The target was a pilus assembly protein from Enterobacteriaceae.

Target sequence: MKRSIVLASLLFFISHTANANQDLCNTYKFKPLGEPDPEARKCLNFSELFSVRVIIDGVNFVPQVIGLFMTQTSTMKHGDEITSLTLQVLKNTDIYTVRFHTQHNDQNVNWEGRMQPGEDRTMNVDGHLVRILFVRQVRNK

Starting nanobody (VHH), numbered sequentially rather than by an antibody scheme: QVQLVESGGGLVQAEGSLRLSCLVSGDDFSFYNLGWYRQAPGKQREFVARIYGLGKTDYADSVRGRFTISKDNSKKTLYLQMGSLQPEDTAVYYCRLRSNDIYWGQGTQVTVSS

The predicted pose of the binder on its target:
């Protein structure tokens, strides 16, 4: 019962909110990843799902399944060290933007850029070797 | 498996210089986050310097301007050039490699006499 109630409520909320705020989501300038952005929550949209894998300096973060405008944080723990990765995929008209932020101790890597679904990009981000695999999540029919 | 072997520690007078080396076994040396940490008796291990996969460096405030981290990908060797050494730099220095796991060397002693 608890699981069924939560699932039904989530699906209703997401569908209703996304449809009502389409104009906002096309024009809104989103705040830096890691700052509170309550207006961005109105843009949550699960009609498109993606699997995003980020590799930074040889560290492979677990691929994240993410919807549009969803902020997803994953954490790697090794002993007392904790590394976090925060991901977001934005869409403005037909243009996708992938954003990430990672933090380990006092070191941060931030990046955003236009990417096409299916793209596998390796790049230099401020002296870090970064690879992003941005792939549509296949849906069961 | 990754193995890390430090060398180059020793006794040095204050204001002196020393270069530490860390030989790293492993196929992907060029991509990894590599670093130096140190531990003085009775203290927690602390960050000294780090070099990222494409060469960005970072330093603890206490060593910035005095220490230089570098690497030689062909020799799979990480270096720490330590200059203007002070007694407070006395510690066991550890080489560290970060991949999906964290690997440490066994450490090399650096002692700075006044």
């Amino acid at each position: 019962m608890k699981r069924s109630i939560v699932l039904a409520s989530l699906l209703f909320f997401i569908s209703h909110t996304a449809n009502a705020n389409q104009d906002l989501c096309n024009t809104y300038k989103f705040k830096p990843l890691g700052e509170p952005d309550p207006e961005a929550r109105k843009c949550l949209n699960f009609s498109e799902l993606f699997s995003v894998r980020v590799i930074i300096d040889g560290v492979n973060f677990v691929p994240q399944v993410i919807g549009l405008f969803m902020t997803q944080t994953s954490t790697m723990k090794h002993g007392d060290e904790i590394t976090s990765l925060t991901l977001q995929v934005l869409k403005n008209t037909d243009i996708y933007t992938v954003r990430f932020h990672t933090q380990h101790n006092d070191q941060n890597v931030n990046w955003e850029g236009r990417m096409q679904p299916g793209e596998d990009r390796t790049m230099n981000v401020d002296g870090h070797l970064v690879r992003i695999l941005f792939v549509r999540q296949v849906r069961n029919k | 498996q990754v193995q890390l072997v430090e060398s180059g520690g020793g006794l040095v007078q204050a204001e002196g210089s020393l270069r530490l080396s860390c030989l790293v076994s492993g196929d992907d040396f060029s991509f990894y986050n590599l670093g130096w940490y140190r531990q003085a008796p009775g203290k927690q291990r602390e960050f000294v310097a780090r070099i990222y996969g494409l060469g960005k460096t970072d330093y603890a405030d206490s060593v910035r301007g005095r220490f230089t981290i570098s690497k030689d990908n062909s020799k799979k060797t990480l270096y720490l050039q330590m200059g203007s050494l002070q007694p407070e730099d006395t510690a066991v220095y550890y080489c560290r490699l970060r991949s999906n796991d964290i690997y440490w060397g066994q450490g090399t002693q650096v002692t700075v006499s006044s």

All structures and binding effects described here were computed, and none was measured.

## Mutant 1: p.Gly53His

Modeling suggested that, with p.Gly53His in CDR2, the binder retained its affinity for the target. Gly53 had made a backbone hydrogen bond to target Asp57, which the histidine exchanged for packing against target Leu129. Nearby, binder Lys56 gained a hydrogen bond to target His128 but stopped packing against Asp126. Binder Tyr52 lost its contact with target Gln107, and binder Leu54 its backbone hydrogen bond with target Gly127. Gains and losses apparently offset each other, and the starting design remained the parent, the best design so far and the basis for the next edit.

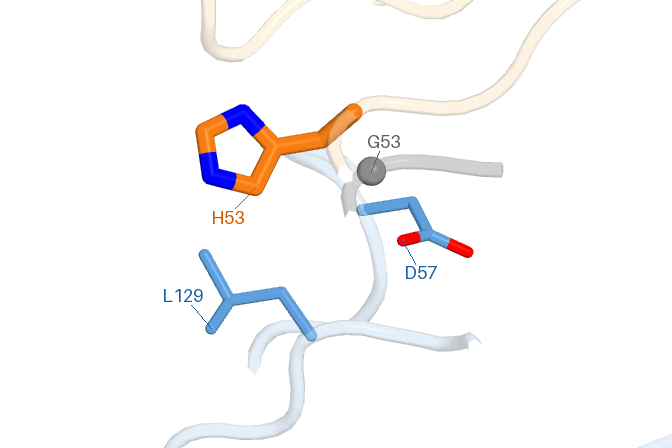
The p.Gly53His edit beside target Asp57 and Leu129, with the old side chain in gray, the new one in orange and target residues in blue. These views use one predicted model apiece and draw its polar contacts as dashes; some don't hold up in repeat predictions, and the text doesn't count them.

## Mutant 2: p.Leu54Ile

The CDR2 edit p.Leu54Ile was expected to weaken binding. Leu54 had rested against target Asn124, Gly127, His128 and Leu129, with a hydrogen bond between its backbone and that of Gly127. The isoleucine could not be placed reliably, so its contacts were unknown. Isoleucine is as hydrophobic as leucine but branches at the β-carbon, next to the backbone, which may have constrained the loop unfavorably. The edit was discarded.

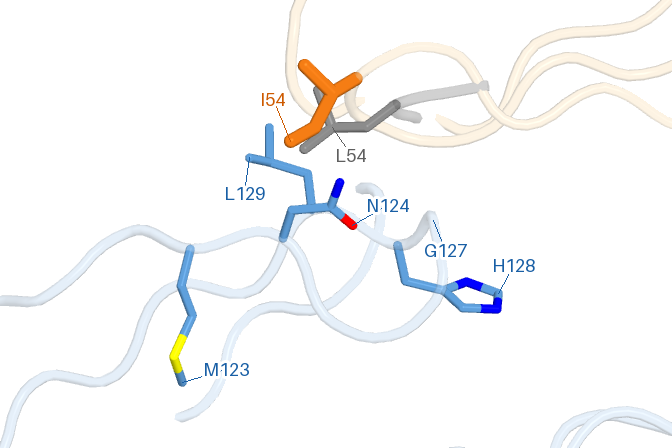
The p.Leu54Ile edit with target Asn124, Gly127, His128 and Leu129.

## Mutant 3: p.Ser99Arg

According to the prediction, p.Ser99Arg in CDR3 made the binder no better or worse at holding the target. Serine had only grazed target Gly58 and Val59, and arginine did the same. The longer, positively charged side chain found no new partner on this target loop, and the parent kept Ser99.

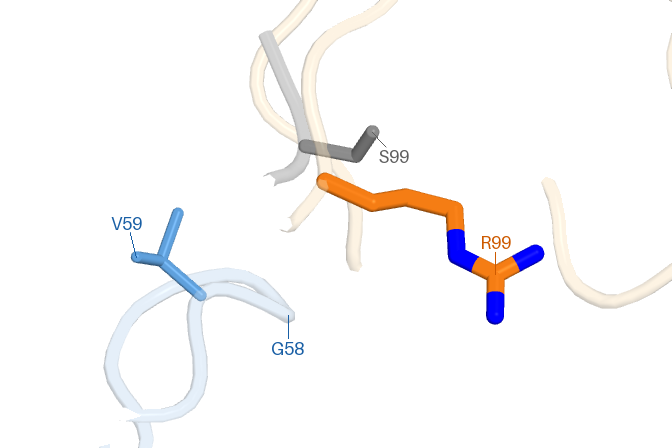
The p.Ser99Arg edit near target Gly58 and Val59.

## Mutant 4: p.Asn33Ala

With p.Asn33Ala in CDR1, predicted binding came out stronger than for the parent. Both asparagine and alanine made only marginal contact with target Asp57, so the contacts at the edited site did not explain the gain. The new interaction lay in CDR3, where binder Arg98 formed a hydrogen bond to target His78. Trimming the amide side chain to a methyl group may have let the neighboring loop settle differently. This mutant became the parent.

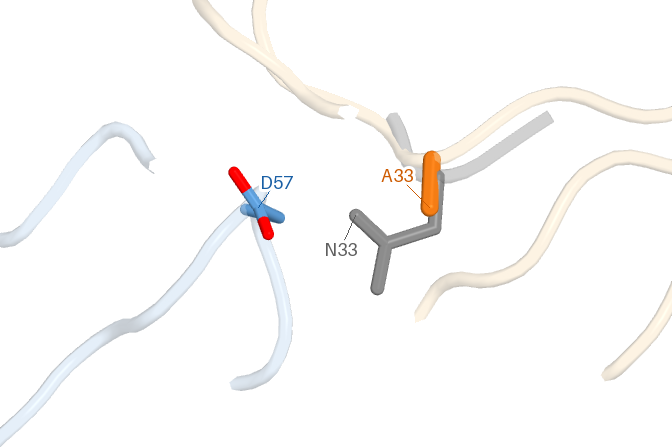
The p.Asn33Ala edit near target Asp57.

## Mutant 5: p.Ser30Ala

Checked in silico, p.Ser30Ala in CDR1 looked neutral for binding. Neither residue held a persistent contact with the target, so removing the hydroxyl group presumably took nothing from the interface. The edit was not carried forward.

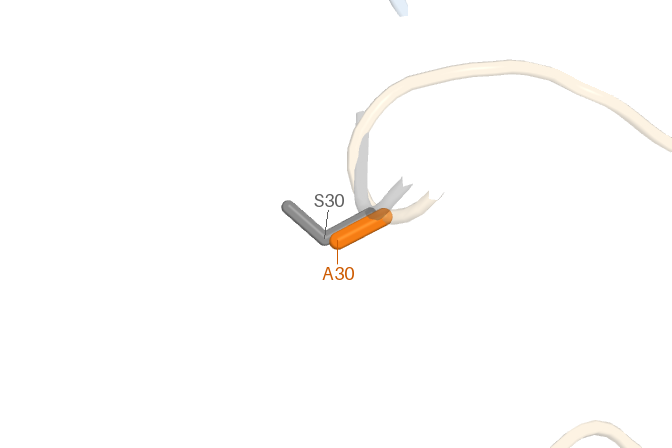
The p.Ser30Ala edit, with no target residue close enough to be drawn.

## Mutant 6: p.Tyr32Lys

Modeling suggested that the binder kept its affinity after p.Tyr32Lys in CDR1. The tyrosine had lain against target Gly58, whereas the lysine only brushed target Asp57 and formed no salt bridge despite their opposite charges. The hydrogen bond from binder Arg98 to target His78 also disappeared, as did the packing of binder Asn100 against target Asn60. These losses carried no evident predicted cost, which cast doubt on the Arg98 bond as the sole explanation for the benefit of Ala33. The parent retained Tyr32.

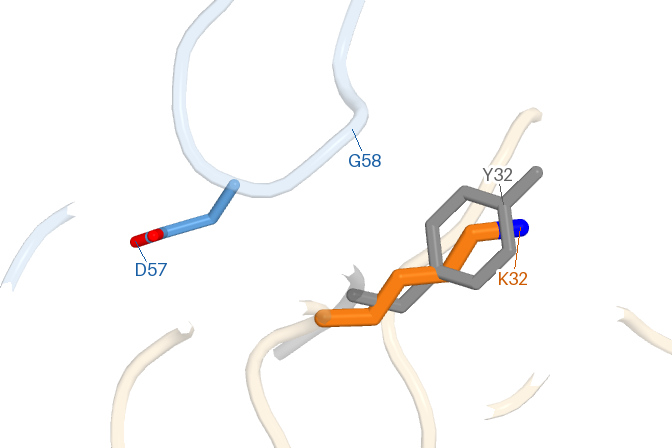
The p.Tyr32Lys edit beside target Asp57 and Gly58.

## Mutant 7: p.Asp101Arg

The charge reversal p.Asp101Arg in CDR3 was expected to leave binding as it was. In the parent, Asp101 made only a glancing contact with target His78, and arginine made no more. Such indifference to the sign of the charge suggested that this side chain had little electrostatic role at the interface. The parent was unchanged.

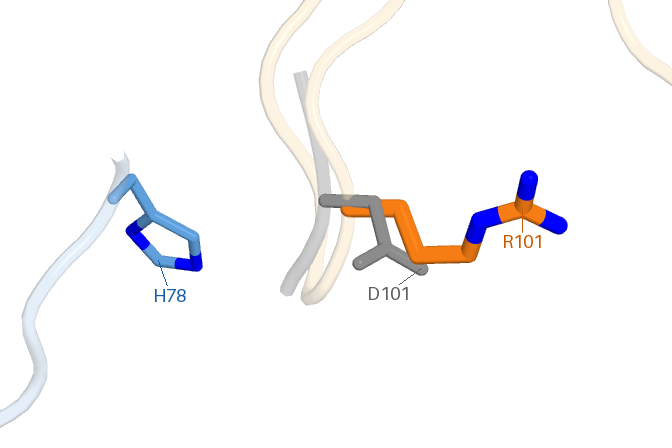
The p.Asp101Arg edit near target His78.

## Mutant 8: p.Asn100Pro

According to the prediction, p.Asn100Pro in CDR3 made the binder far worse at holding the target. Asn100 had linked two parts of the target surface: it packed against the loop residue Asn60 and hydrogen-bonded to that residue's backbone, while its own backbone bonded to His78 in a strand.

No dependable pose emerged for the mutant, so the cause could only be inferred. Proline has neither a side-chain amide nor a backbone NH, and its ring restricts the main chain. It could therefore have removed polar contacts and distorted the loop at the same time. The edit was rejected.

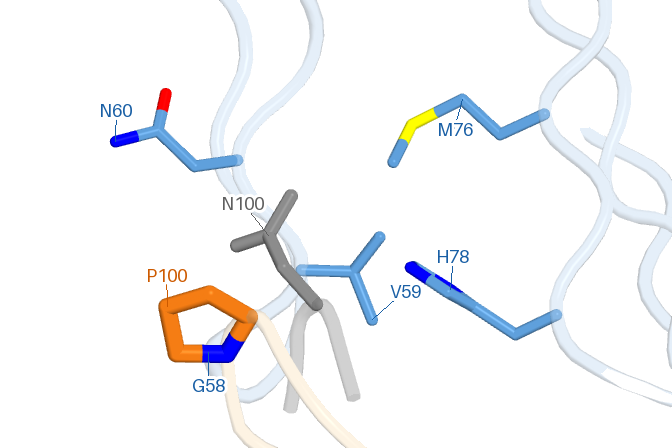
The p.Asn100Pro edit with target Asn60, Met76 and His78.

## Mutant 9: p.Gly53Ser

With p.Gly53Ser in CDR2, computed binding came out stronger than for the parent. Serine preserved the backbone hydrogen bond to target Asp57 and added packing against the same residue. Elsewhere, the backbones of binder Phe31 and target Gly58 formed a hydrogen bond, while binder Arg98 lost its salt bridge to target Glu81.

Histidine at this position had given up the Asp57 bond and disturbed neighboring contacts. Serine was probably small enough to add contact without displacing the backbone. The mutant became the parent, now carrying Ala33 and Ser53.

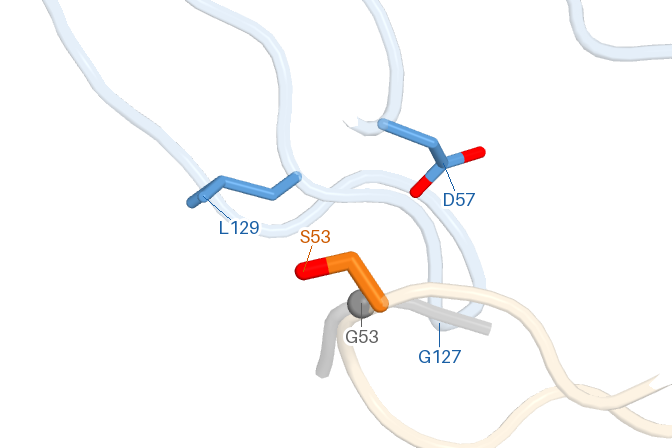
The p.Gly53Ser edit with target Asp57, Gly127 and Leu129.

## Mutant 10: p.Asp58Tyr

Assessed in silico, p.Asp58Tyr in CDR2 appeared to make little difference to binding. Binder Asp58 had packed against target Gln107. Tyrosine kept that contact and also reached target Asp106, adding both packing and a hydrogen bond. Polar groups must give up bonds to water in order to pair with each other, which may explain why the extra contacts brought no predicted gain. The parent kept Asp58.

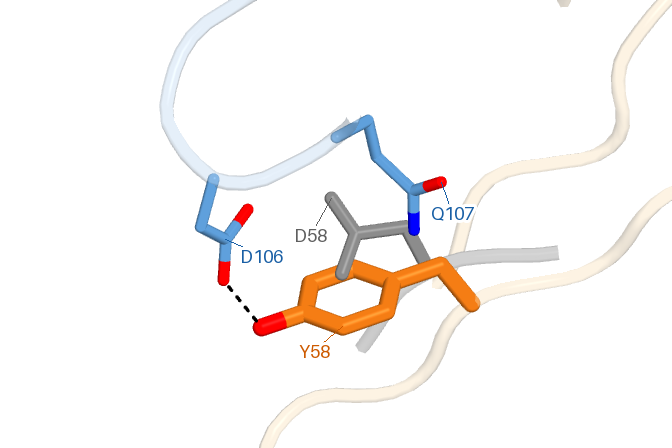
The p.Asp58Tyr edit beside target Asp106 and Gln107.

## Mutant 11: p.Leu54Asn

Modeling suggested that, with p.Leu54Asn in CDR2, the binder suffered a large loss of affinity. The parent's leucine still lay against target Asn124, Gly127, His128 and Leu129, with its backbone bonded to Gly127, but the position of the asparagine was too uncertain to assign contacts. The two side chains are similar in shape and very different in polarity. An amide in the space occupied by leucine may have had to shed water without finding suitable hydrogen-bond partners. The edit was dropped.

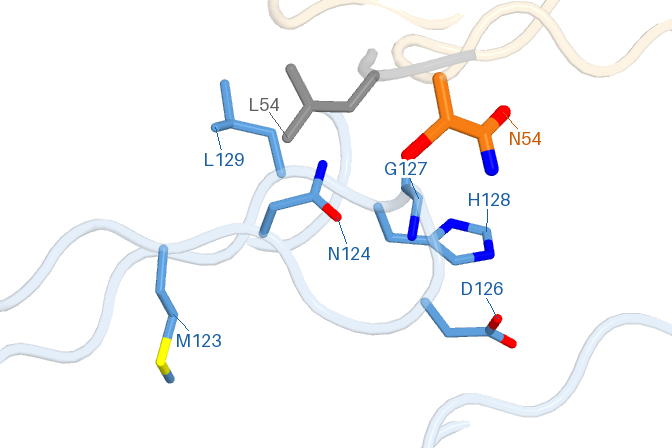
The p.Leu54Asn edit with target Asn124, Asp126, Gly127, His128 and Leu129.

## Mutant 12: p.Leu54Val

The edit p.Leu54Val was expected to weaken binding. Valine touched the same target residues as leucine and kept the backbone hydrogen bond with target Gly127, but the adjacent binder Gly55 lost its own backbone bond to that residue. A new hydrogen bond from binder Lys56 to target Gln107 and the restored salt bridge between binder Arg98 and target Glu81 evidently did not compensate. Valine, like isoleucine, is β-branched, and their shared outcome suggested that bulk close to the main chain interfered with backbone pairing. The parent was retained.

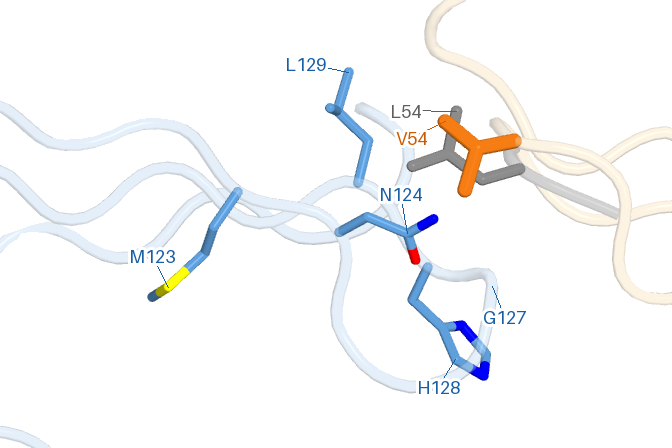
The p.Leu54Val edit with target Asn124, Gly127, His128 and Leu129.

## Mutant 13: p.Asp58Glu

According to the prediction, p.Asp58Glu in CDR2 left the binder about as good at holding the target as before. Glutamate, longer by one methylene group, maintained the packing against target Gln107 and added a hydrogen bond to it. As with tyrosine, an extra polar contact from this position seemed to be worth little, and the edit was not adopted.

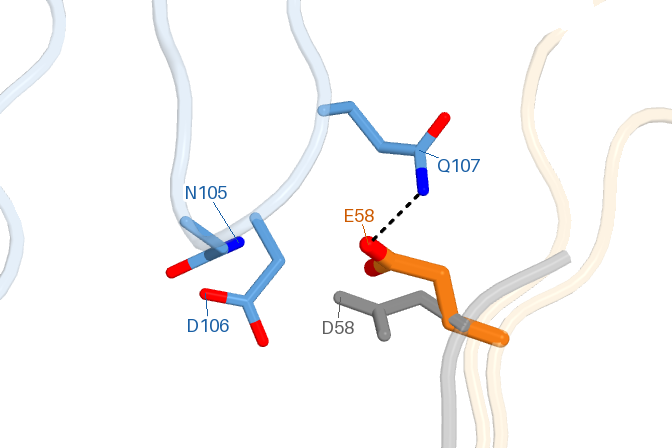
The p.Asp58Glu edit near target Asn105, Asp106 and Gln107.

## Mutant 14: p.Leu54Gly

With p.Leu54Gly in CDR2, modeled binding came out stronger than for the parent. Glycine gave up all of the leucine's packing, but its backbone kept the hydrogen bond with target Gly127 and gained one to target Asn124. Its neighbors also formed new bonds. Binder Ser53 added hydrogen bonds to target Asp57 and to the backbone of target Leu129, and the backbone of binder Lys56 paired with that of target Gly127.

One reading fitted all the variants at position 54: close backbone pairing mattered more here than side-chain packing. On that view, leucine was tolerated, the β-branched residues hindered the pairing, and asparagine brought a polar group into an unsuitable site. Glycine, flexible and without a side chain, would have let the loop settle against the target's main chain. This mutant became the parent.

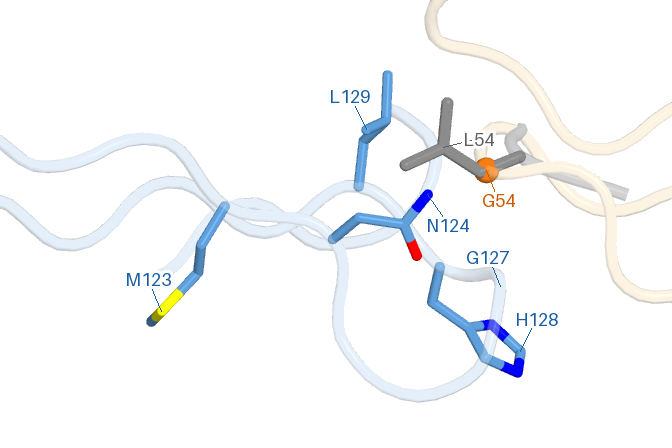
The p.Leu54Gly edit with target Asn124, Gly127, His128 and Leu129.

## Mutant 15: p.Asp101Glu

Checked in silico, p.Asp101Glu in CDR3 looked like neither a gain nor a loss. Glutamate, like aspartate, scarcely reached target His78. Together with the arginine result, this suggested that neither length nor charge mattered much at this position. The parent kept Asp101.

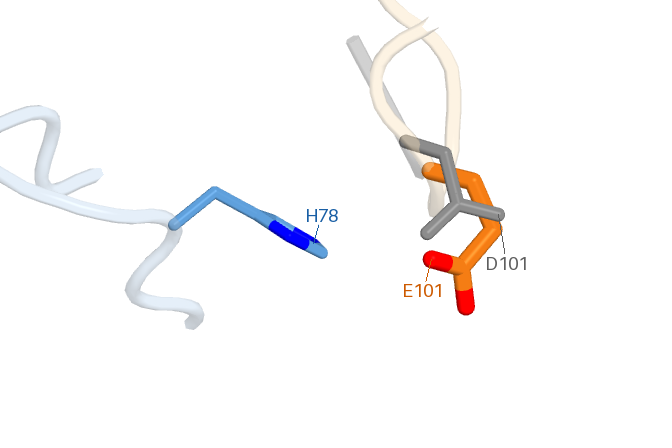
The p.Asp101Glu edit near target His78.

## Mutant 16: p.Ser99Pro

Modeling suggested that the binder lost affinity with p.Ser99Pro in CDR3. Serine had made only light contact with target Gly58 and Val59, whereas proline packed against target His78. Both flanking residues lost interactions, however. Binder Arg98 gave up the salt bridge to target Glu81, which was present in this parent, and binder Asn100 no longer packed against target Asn60 or hydrogen-bonded to its backbone. Since arginine had been tolerated at position 99, the likely cause was proline's constraint on the shape of the loop. The edit was discarded.

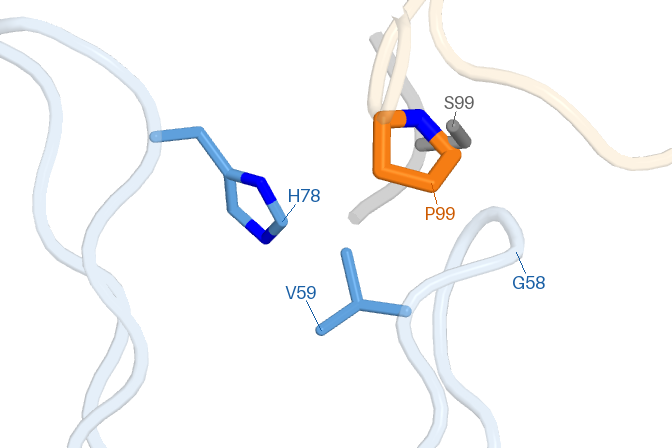
The p.Ser99Pro edit with target Gly58, Val59 and His78.

## The resulting design

The best design carried p.Asn33Ala, p.Gly53Ser and p.Leu54Gly. It was predicted to bind far better than the starting nanobody, and its interface was modeled with confidence.

Final sequence: QVQLVESGGGLVQAEGSLRLSCLVSGDDFSFYALGWYRQAPGKQREFVARIYSGGKTDYADSVRGRFTISKDNSKKTLYLQMGSLQPEDTAVYYCRLRSNDIYWGQGTQVTVSS

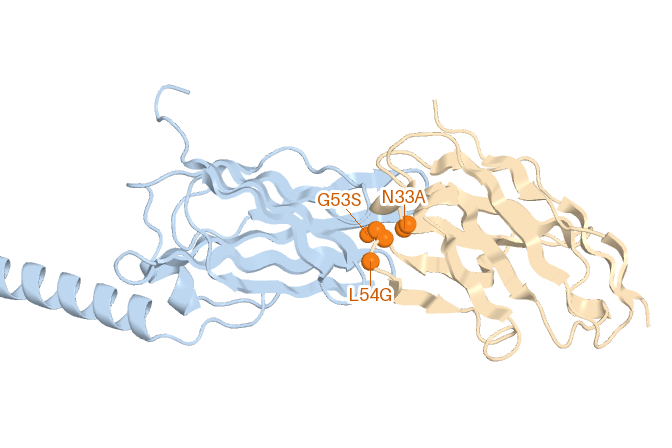
The final complex, with the target in pale blue, the binder in pale orange and the side chains that differ from the start as orange spheres.

## What the target favored in a binder

The predictions favored a CDR2 with small residues and a backbone free to form hydrogen bonds. Binder Gly54, Gly55 and Lys56 all paired with the main chain of target Gly127, while Ser53 linked target Asp57 and Leu129. Larger side chains flanked this core: Lys56 formed a salt bridge with target Asp126, and Tyr52 lay against target Asp57, Gln107 and His128. In CDR1, alanine was preferred to asparagine at position 33, and the aromatic Phe31 packed against target Leu129 while bonding through its backbone to target Gly58.

In CDR3, binder Arg96 and Arg98 supplied positive charge opposite target Glu81, and Arg98 also hydrogen-bonded to target Thr83 and His104. The polar Asn100 engaged target Asn60 and Met76, and the hydrophobic Ile102 rested on target His78. Binder positions 31, 52, 55, 56, 96, 98 and 102 were never edited, so their side-chain preferences were inferred from modeled contacts alone.

The predictions disfavored isoleucine, valine and especially asparagine at binder position 54, and proline at position 99 or, more severely, 100. They were indifferent to the edits tried at positions 30, 32, 58 and 101, even where contacts were added. Overall, they favored small side chains where the two backbones met, and a CDR3 able to keep its polar contacts in place.